The target is a phosphopantetheine binding protein from Myceligenerans, or possibly one domain of it.

Target sequence: MKAEKDERVDPGTMSAAIGETMGEVLGVAALGADEDFFARGGDSLRALEMVSRLGSHPAVPLARSSEAQSRLVESVFVDGTPAGLATVLTEFENH

The site is mostly helical, mixing hydrophobic side chains with polar and charged ones. The binder is an antibody Fv with a heavy chain (HC) and a light chain (LC), each numbered sequentially. Residues without a chain label belong to the target.

Starting design: VH: QVQLVESGPGRVKPSQTLSLTCTVSGDSVSKLFVSWNWIRQPAGKELEWIGRIYSSGRTDYNPSLKSRVTISVDRSKNEFSLTLNSVTAADTAVYFCGRAHLNIGLDYWGQGTLVTVSS VL: AIQMTQSPSTLSASVGDRVTITCRASQDIYKLLAWYQQKPGKAPKLLIYDASNLQSGVPTRFSGSGSGTEFTLTISSLQPDDFASYYCQQYRSGATFGRGTKVEIK

In silico complex, binder last:
């Protein structure tokens, strides 16, 4: 309970959750913060599945809106790392 | 049955502004997970991507054209548009509009419209 | 900017031939590559996405392969409808087309 707000906006917590989700979609261990989804064997359809799962992930509430989902899909092709996507979500919230 | 149709003047004078509109039917310019693109092809030459706009209004431009290009969307008319400033003869080309799903390749293209830059 | 080097620029072939066209990317684009066919006076048509996935309605004689920086489009048995120009396009960062390969009747 006490860390719930911090987890929502904490880039490190989001990065870890994103890396875990990426690993689940790819059938491998959680990706580290600087490991690229496509470099680790991802493709465009699996990227969509990963972003979809983030939209319901309790540690990544910033990914919930359709607009955030669209922004993540835009970004994953350019910088598909857990840290990169966490940064995108943090910047999206400030707008 | 997504359809895209380019419209605009066929001739533009040097140093003036080229303006084109793409009318979208069978789909919405507000659709998530797609981008709306402009591509051009000079006669007998290579395809050149100009840029794209997402439903959010965010844009990405070809760095070689970025200083002269604006792409915009009109949600009420279900259209998106290209403005290219300070044209020269090198801007003479067939201009295509196109849709990309998930930033993947362009799955729908307009028929293309020839724009000639001449005095 | 990611450069795409496509070869050959022109290829002469006969109906029934196996045709192979290559693209080389200036940096790793993983599998984020599309192939298009374009006939004179018409818009390009998407054939292949993510390097190897066939677009709906495209004949199975078309196939794509590769990842990283080296990619190929193969037409296993050339048909009369396949004489056209072919382009690759990366979509890792913006979009860059190859210069095209014109497949002509021998």
């Amino acid at each position: 309970m006490k860390a719930e707000k911090d987890e929502r906006v904490d880039p490190g917590t989001m990065s870890a959750a994103i890396g875990e989700t990426m690993g689940e979609v790819l059938g491998v261990a959680a990706l580290g913060a600087d490991e690229d989804f496509f470099a680790r064997g991802g493709d465009s359809l699996r990227a969509l599945e990963m972003v979809s799962r983030l939209g319901s992930h309790p540690a990544v509430p910033l990914a919930r809106s359709s607009e955030a989902q669209s922004r993540l899909v835009e970004s994953v092709f350019v910088d598909g790392t857990p840290a990169g996507l966490a940064t995108v979500l943090t910047e999206f919230e400030n707008h | 049955q997504v359809q895209l149709v380019e419209s605009g003047p066929g001739r533009v004078k040097p140093s003036q502004t080229l303006s084109l509109t793409c009318t979208v039917s069978g789909d919405s310019v507000s659709k998530l997970f797609v981008s709306w693109n402009w591509i051009r092809q000079p006669a007998g030459k290579e395809l050149e991507w100009i840029g794209r706009i997402y439903s959010s209004g965010r844009t990405d431009y070809n760095p070689s054209l970025k200083s002269r290009v604006t792409i915009s969307v009109d949600r009420s008319k279900n259209e998106f548009s290209l403005t290219l400033n300070s044209v020269t003869a090198a801007d003479t080309a067939v201009y295509f509009c196109g849709r990309a799903h998930l930033n993947i390749g362009l799955d729908y293209w307009g028929q293309g419209t020839l724009v000639t830059v001449s005095s | 900017a990611i450069q795409m080097t496509q070869s050959p620029s022109t290829l002469s072939a006969s109906v029934g031939d196996r045709v192979t066209i290559t693209c080389r990317a200036s940096q790793d684009i993983y599998k984020l590559l599309a192939w298009y066919q374009q006939k004179p006076g018409k818009a390009p048509k998407l054939l292949i996405y993510d390097a190897s996935n066939l677009q709906s309605g495209v004949p199975t004689r078309f196939s794509g392969s590769g990842s990283g920086t080296e990619f190929t489009l193969t037409i296993s048995s050339l048909q009369p409808d396949d004489f056209a120009s072919y382009y690759c396009q990366q979509y890792r960062s913006g979009a860059t087309f190859g210069r095209g390969t014109k497949v002509e009747i021998k």

Every structure and binding outcome here is computed, not measured. Each step is built on and compared with the incumbent, the best design so far.

## Step 1

Q: LC Arg92 grazes Phe77 and Val78. With LC R92F, is predicted binding stronger or weaker?

A: Weaker, so the incumbent stays. The variant cannot be placed reliably, but this edge of the interface may suit a flexible, charged side chain better than a ring.

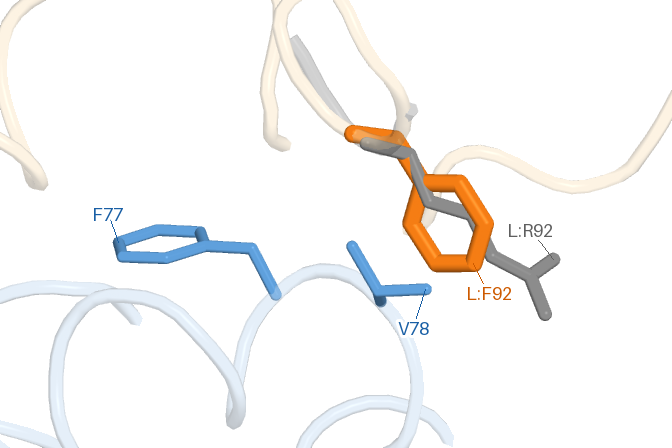
LC R92F, overlaid on the earlier pose near Phe77 and Val78, with the old side chain gray, the new one orange and target residues blue. Here and below, any dashes link polar atoms that lie close in one sampled model; some don't hold up in repeat predictions, and the text doesn't count them.

## Step 2

Q: HC Phe33 rests against Gln69, Ser70 and Val73, and HC Tyr54 against Glu74. Does modelled binding get worse or better with HC F33V and Y54L?

A: Worse, and both are dropped. No dependable pose emerges. Smaller side chains may cover the helix less well, though neither replacement can be blamed individually.

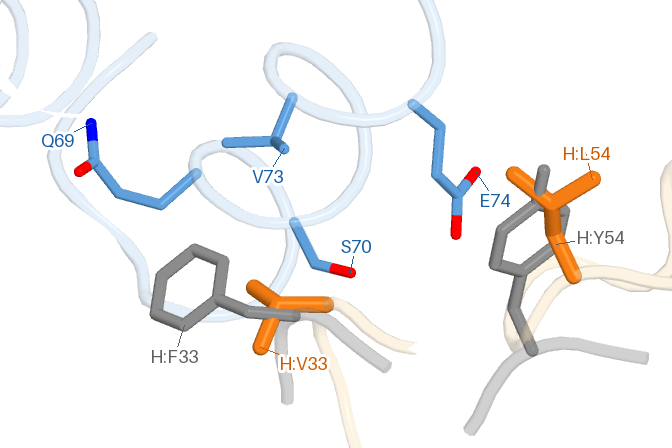
HC F33V and Y54L with Gln69, Ser70, Val73 and Glu74.

## Step 3

Q: HC Tyr54 meets Glu74, HC Ser55 skims Ser70, LC Leu32 lies against Phe38 and Phe77, and LC Arg92 grazes Phe77 and Val78. Keep, cut or indifferent on HC Y54R and S55H with LC L32V and R92F?

A: Cut; predicted binding worsens, and the pose is uncertain. LC R92F is unfavorable alone, so this says little about its companions.

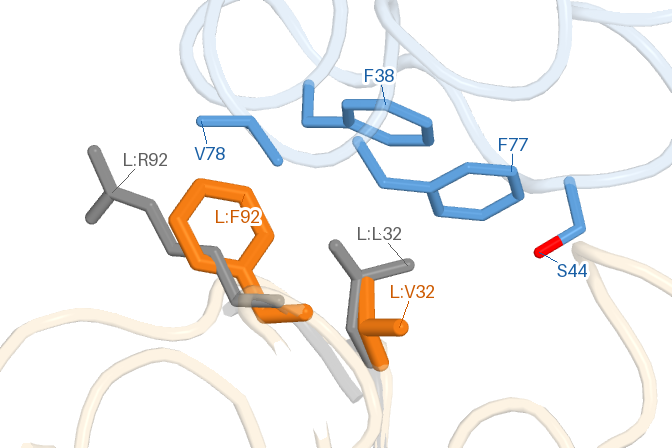
LC L32V and R92F, overlaid on the earlier pose near Phe38, Phe77 and Val78.

## Step 4

Q: HC Lys31 has no lasting target contact, while HC Tyr54 leans on Glu74. Do HC K31S and Y54F make the modelled binder less sticky?

A: No, stickier, and this becomes the incumbent. HC Ser31 makes no lasting contact either, and HC Phe54 still meets Glu74. The hydroxyl seems dispensable, but the contacts do not explain the gain.

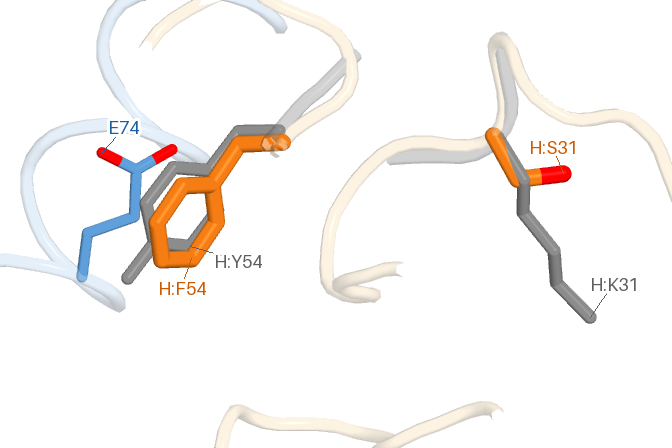
HC Y54F and K31S, with Glu74.

## Step 5

Q: HC Arg58 forms a salt bridge with Glu74, close to the like-charged Arg71. LC Tyr49, in the framework, brushes Leu45. Is predicted binding stronger or weaker with HC R58H and LC Y49P?

A: Weaker; both are discarded, and the pose is unresolved. Mostly neutral histidine would be a poor salt-bridge partner, and proline could distort the framework. Either might be responsible.

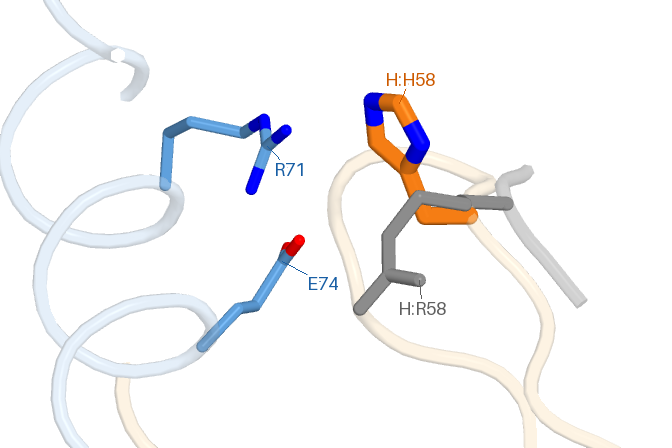
HC R58H with Arg71 and Glu74.

## Step 6

Q: LC Tyr91 sits against Phe77. Does LC Y91F make computed binding worse or better?

A: Worse, so tyrosine stays. No trustworthy pose results. Only a hydroxyl is removed, and the known contact does not reveal why it matters.

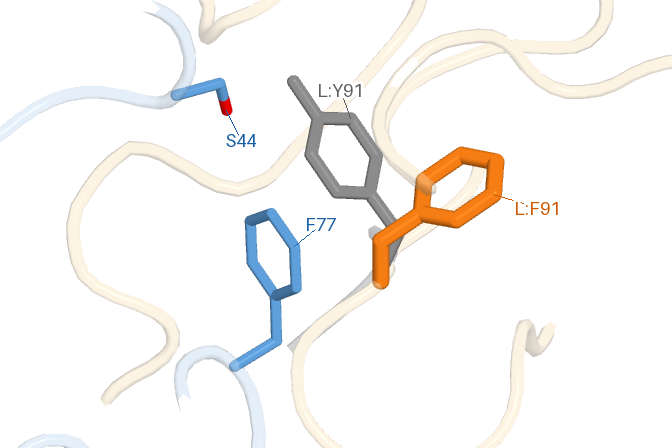
LC Y91F with Ser44 and Phe77.

## Step 7

Q: HC Leu102 contacts Leu48, and LC Tyr30 covers Asp36, Phe38 and Ala39. What is the call on HC L102I with LC Y30F: keep, cut or indifferent?

A: Indifferent; predicted binding is about level, and the incumbent stands. HC Ile102 reaches Leu48 and Val73, while LC Phe30 holds Phe38 and Ala39 but loses Asp36. Both may be tolerated, or their effects may cancel.

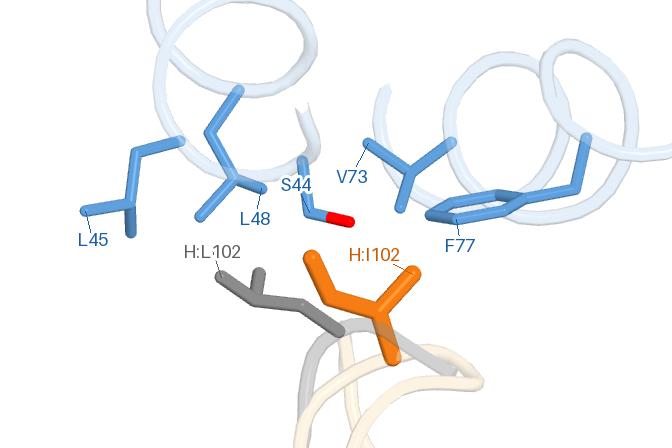
HC L102I with Leu45, Leu48 and Val73.

## Step 8

Q: HC His101 has no consistent contact with the target. Is the binder expected to become less sticky with HC H101F?

A: No, stickier, making this the new incumbent. HC Phe101 lightly touches Leu45 and Leu48. A nonpolar ring plausibly suits these leucines better than histidine does, though the contact is slight.

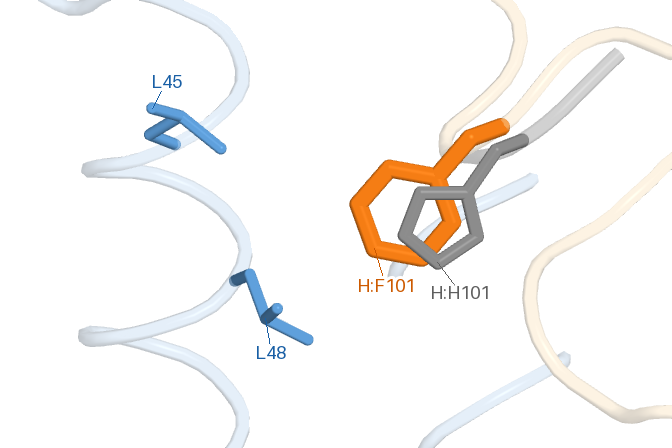
HC H101F with Leu45 and Leu48.

## Step 9

Q: LC Tyr30 spans Asp36, Phe38 and Ala39. Stronger or weaker predicted binding with LC Y30N?

A: Weaker, and it is set aside. LC Asn30 retains only Phe38. LC Arg92 gains a salt bridge to Asp36 and a hydrogen bond to the Phe77 backbone, but these apparently cannot make up for the ring's broad coverage.

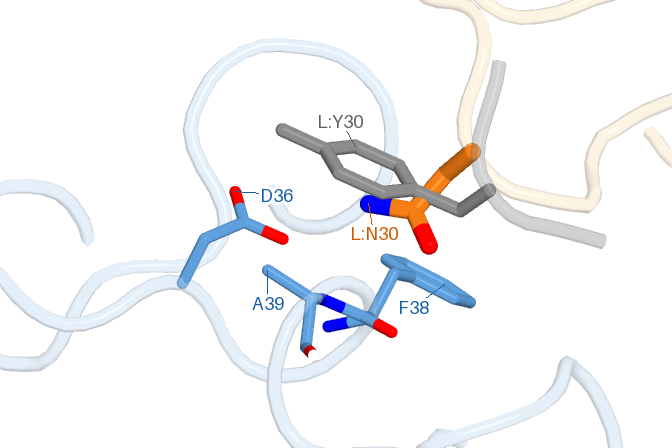
LC Y30N with Asp36, Phe38 and Ala39.

## Step 10

Q: LC Leu32 nestles against Phe38 and Phe77. Does modelled binding get worse or better with LC L32Y?

A: Far worse, so leucine remains. The variant finds no convincing pose. Tyrosine may be too bulky, or its tip too polar, for the space beside these rings.

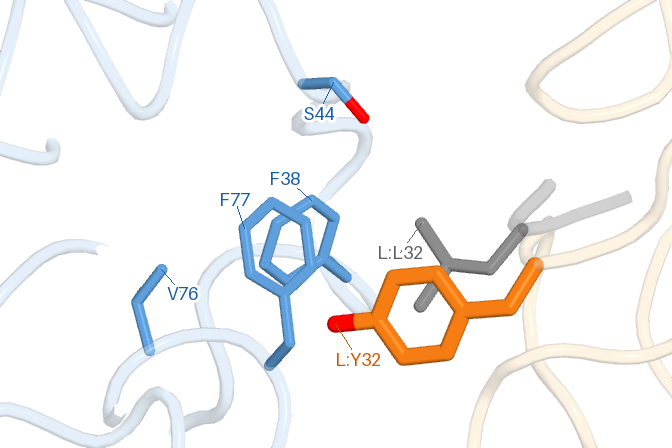
LC L32Y with Phe38 and Phe77.

## Step 11

Q: HC Leu102 now lies against Leu45 and Leu48. Keep, cut or indifferent on HC L102A?

A: Indifferent; computed binding is roughly unchanged, and so is the choice of incumbent. HC Ala102 still touches Leu48 but not Leu45, and HC Phe33 loses contact with Leu48. Leucine's extra bulk seems to bring little net benefit.

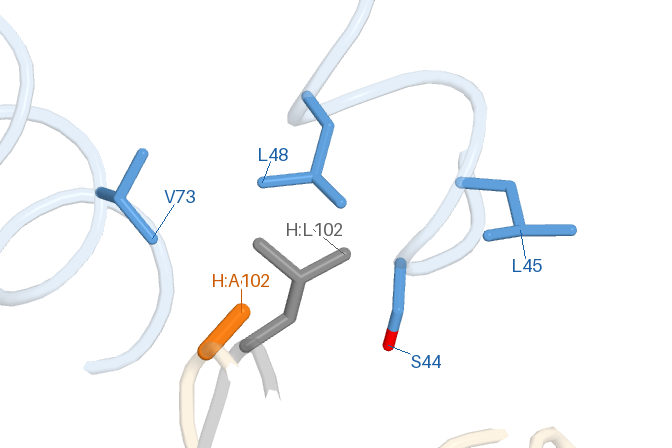
HC L102A with Leu45, Leu48 and Val73.

## Step 12

Q: HC Phe54 meets Glu74, and HC Asn103 meets Phe77. With HC F54L and N103A, is the binder predicted to be less sticky?

A: Yes, less sticky, so neither is kept. Both new residues retain the same partners. Smaller contact surfaces could be the cause, but the two effects cannot be separated.

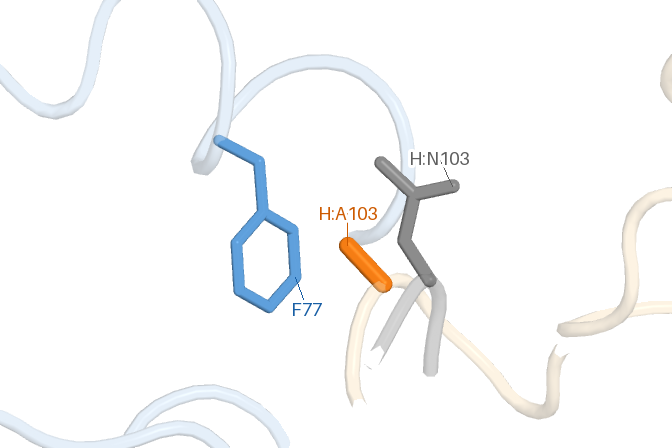
HC N103A with Phe77.

## Step 13

Q: LC Arg92 just brushes Phe77. Does LC R92W give stronger or weaker predicted binding?

A: Much weaker, and the incumbent holds. Its placement is unreliable. As with phenylalanine here, a rigid ring may crowd the interface, or the positive charge may be missed on this acidic target.

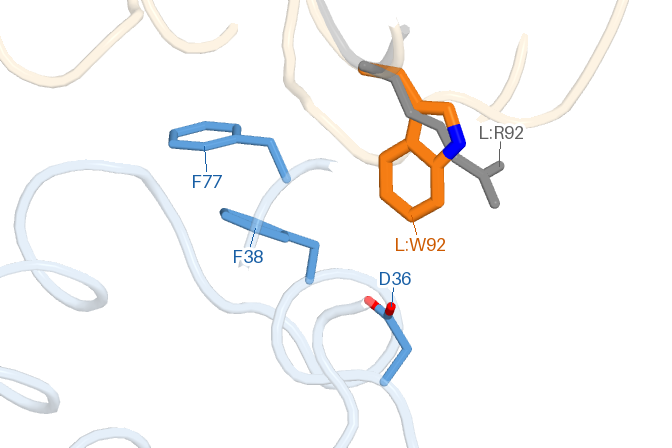
LC R92W, overlaid on the earlier pose near Asp36, Phe38 and Phe77.

## Step 14

Q: LC Asp50 presses against Ser44 and hydrogen-bonds to its side chain and backbone, near the like-charged Asp43. Is modelled binding worse or better with LC D50T?

A: Far worse; aspartate stays. No credible pose is found. Threonine probably cannot reproduce the carboxylate's hydrogen bonds, which seem to outweigh any repulsion from Asp43.

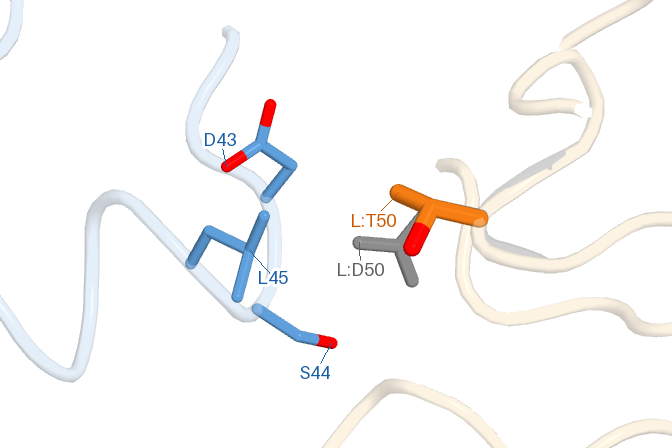
LC D50T, overlaid on the earlier pose near Asp43, Ser44 and Leu45.

## Step 15

Q: HC Phe54 rests on Glu74 and HC Leu102 on Leu45 and Leu48, while LC Tyr49 skims Leu45 and LC Arg92 skims Phe77. Keep, cut or indifferent on HC F54Y and L102A with LC Y49V and R92K?

A: Keep; predicted binding improves, and all four enter the incumbent. HC Tyr54 stays on Glu74, HC Ala102 meets Val73, LC Val49 has no lasting contact, and LC Lys92 still skims Phe77. HC Phe101 settles onto Leu48 as HC Phe33 leaves it. That repacking may help, but no single replacement can take the credit.

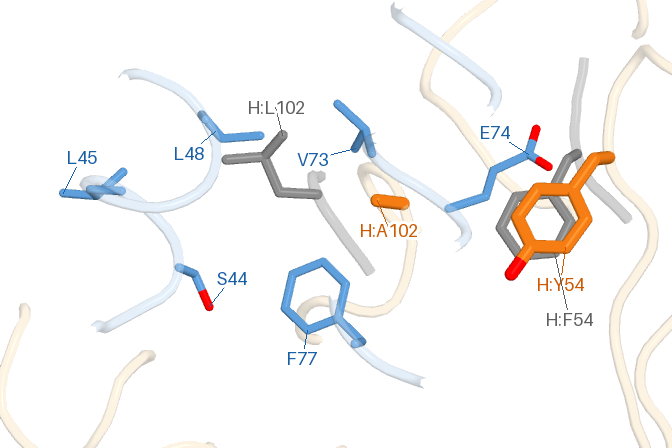
HC L102A and F54Y with Leu48, Val73 and Glu74.

## Step 16

Q: HC Ala102 touches Val73. Does HC A102M make the modelled binder less sticky?

A: No, far stickier, and it is kept. HC Met102 bridges Leu48 and Val73, and HC Leu32 gains contact with Glu67. Since leucine does no better than alanine in step 11, greasiness alone is an unlikely explanation. Methionine's flexible, unbranched chain may simply fit better, at least among its current neighbors.

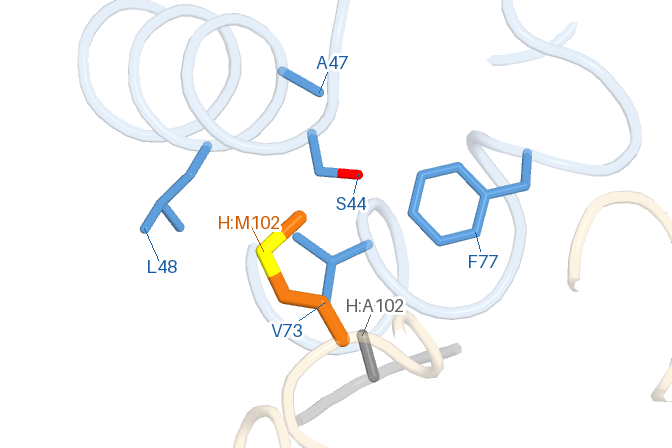
HC A102M with Leu48 and Val73.

## The resulting design

The best design overall comes from step 16. It carries HC K31S, H101F and L102M with LC Y49V and R92K. Its interface is confidently modelled, and its predicted binding is far better than the start's.

Final design: VH: QVQLVESGPGRVKPSQTLSLTCTVSGDSVSSLFVSWNWIRQPAGKELEWIGRIYSSGRTDYNPSLKSRVTISVDRSKNEFSLTLNSVTAADTAVYFCGRAFMNIGLDYWGQGTLVTVSS VL: AIQMTQSPSTLSASVGDRVTITCRASQDIYKLLAWYQQKPGKAPKLLIVDASNLQSGVPTRFSGSGSGTEFTLTISSLQPDDFASYYCQQYKSGATFGRGTKVEIK

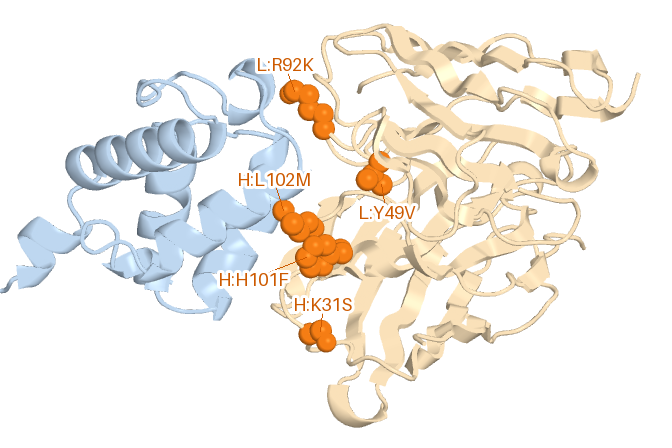
The final complex, with the target pale blue, the binder pale orange and side chains that differ from the start as orange spheres.

## What the target wants

The predictions favor hydrophobic cover for Leu48 and Val73, supplied by HC Phe101 and especially flexible HC Met102. Around Phe38 and Phe77, they favor a ring at LC position 30, leucine at LC 32 and tyrosine at LC 91. HC Ile104 also lies against Phe77 and Ser44, though it is never varied.

The clearest polar anchor is LC Asp50, hydrogen-bonded to Ser44. Along the helix from Ser66 to Glu74, the best model uses HC Leu32, HC Phe33, an aromatic ring at HC 54 and the salt bridge from HC Arg58. Evidence for the last three comes only from combined replacements.

The predictions argue against rings at LC 92, where arginine or lysine is accommodated, and against tyrosine at LC 32, asparagine at LC 30, phenylalanine at LC 91 and threonine at LC 50.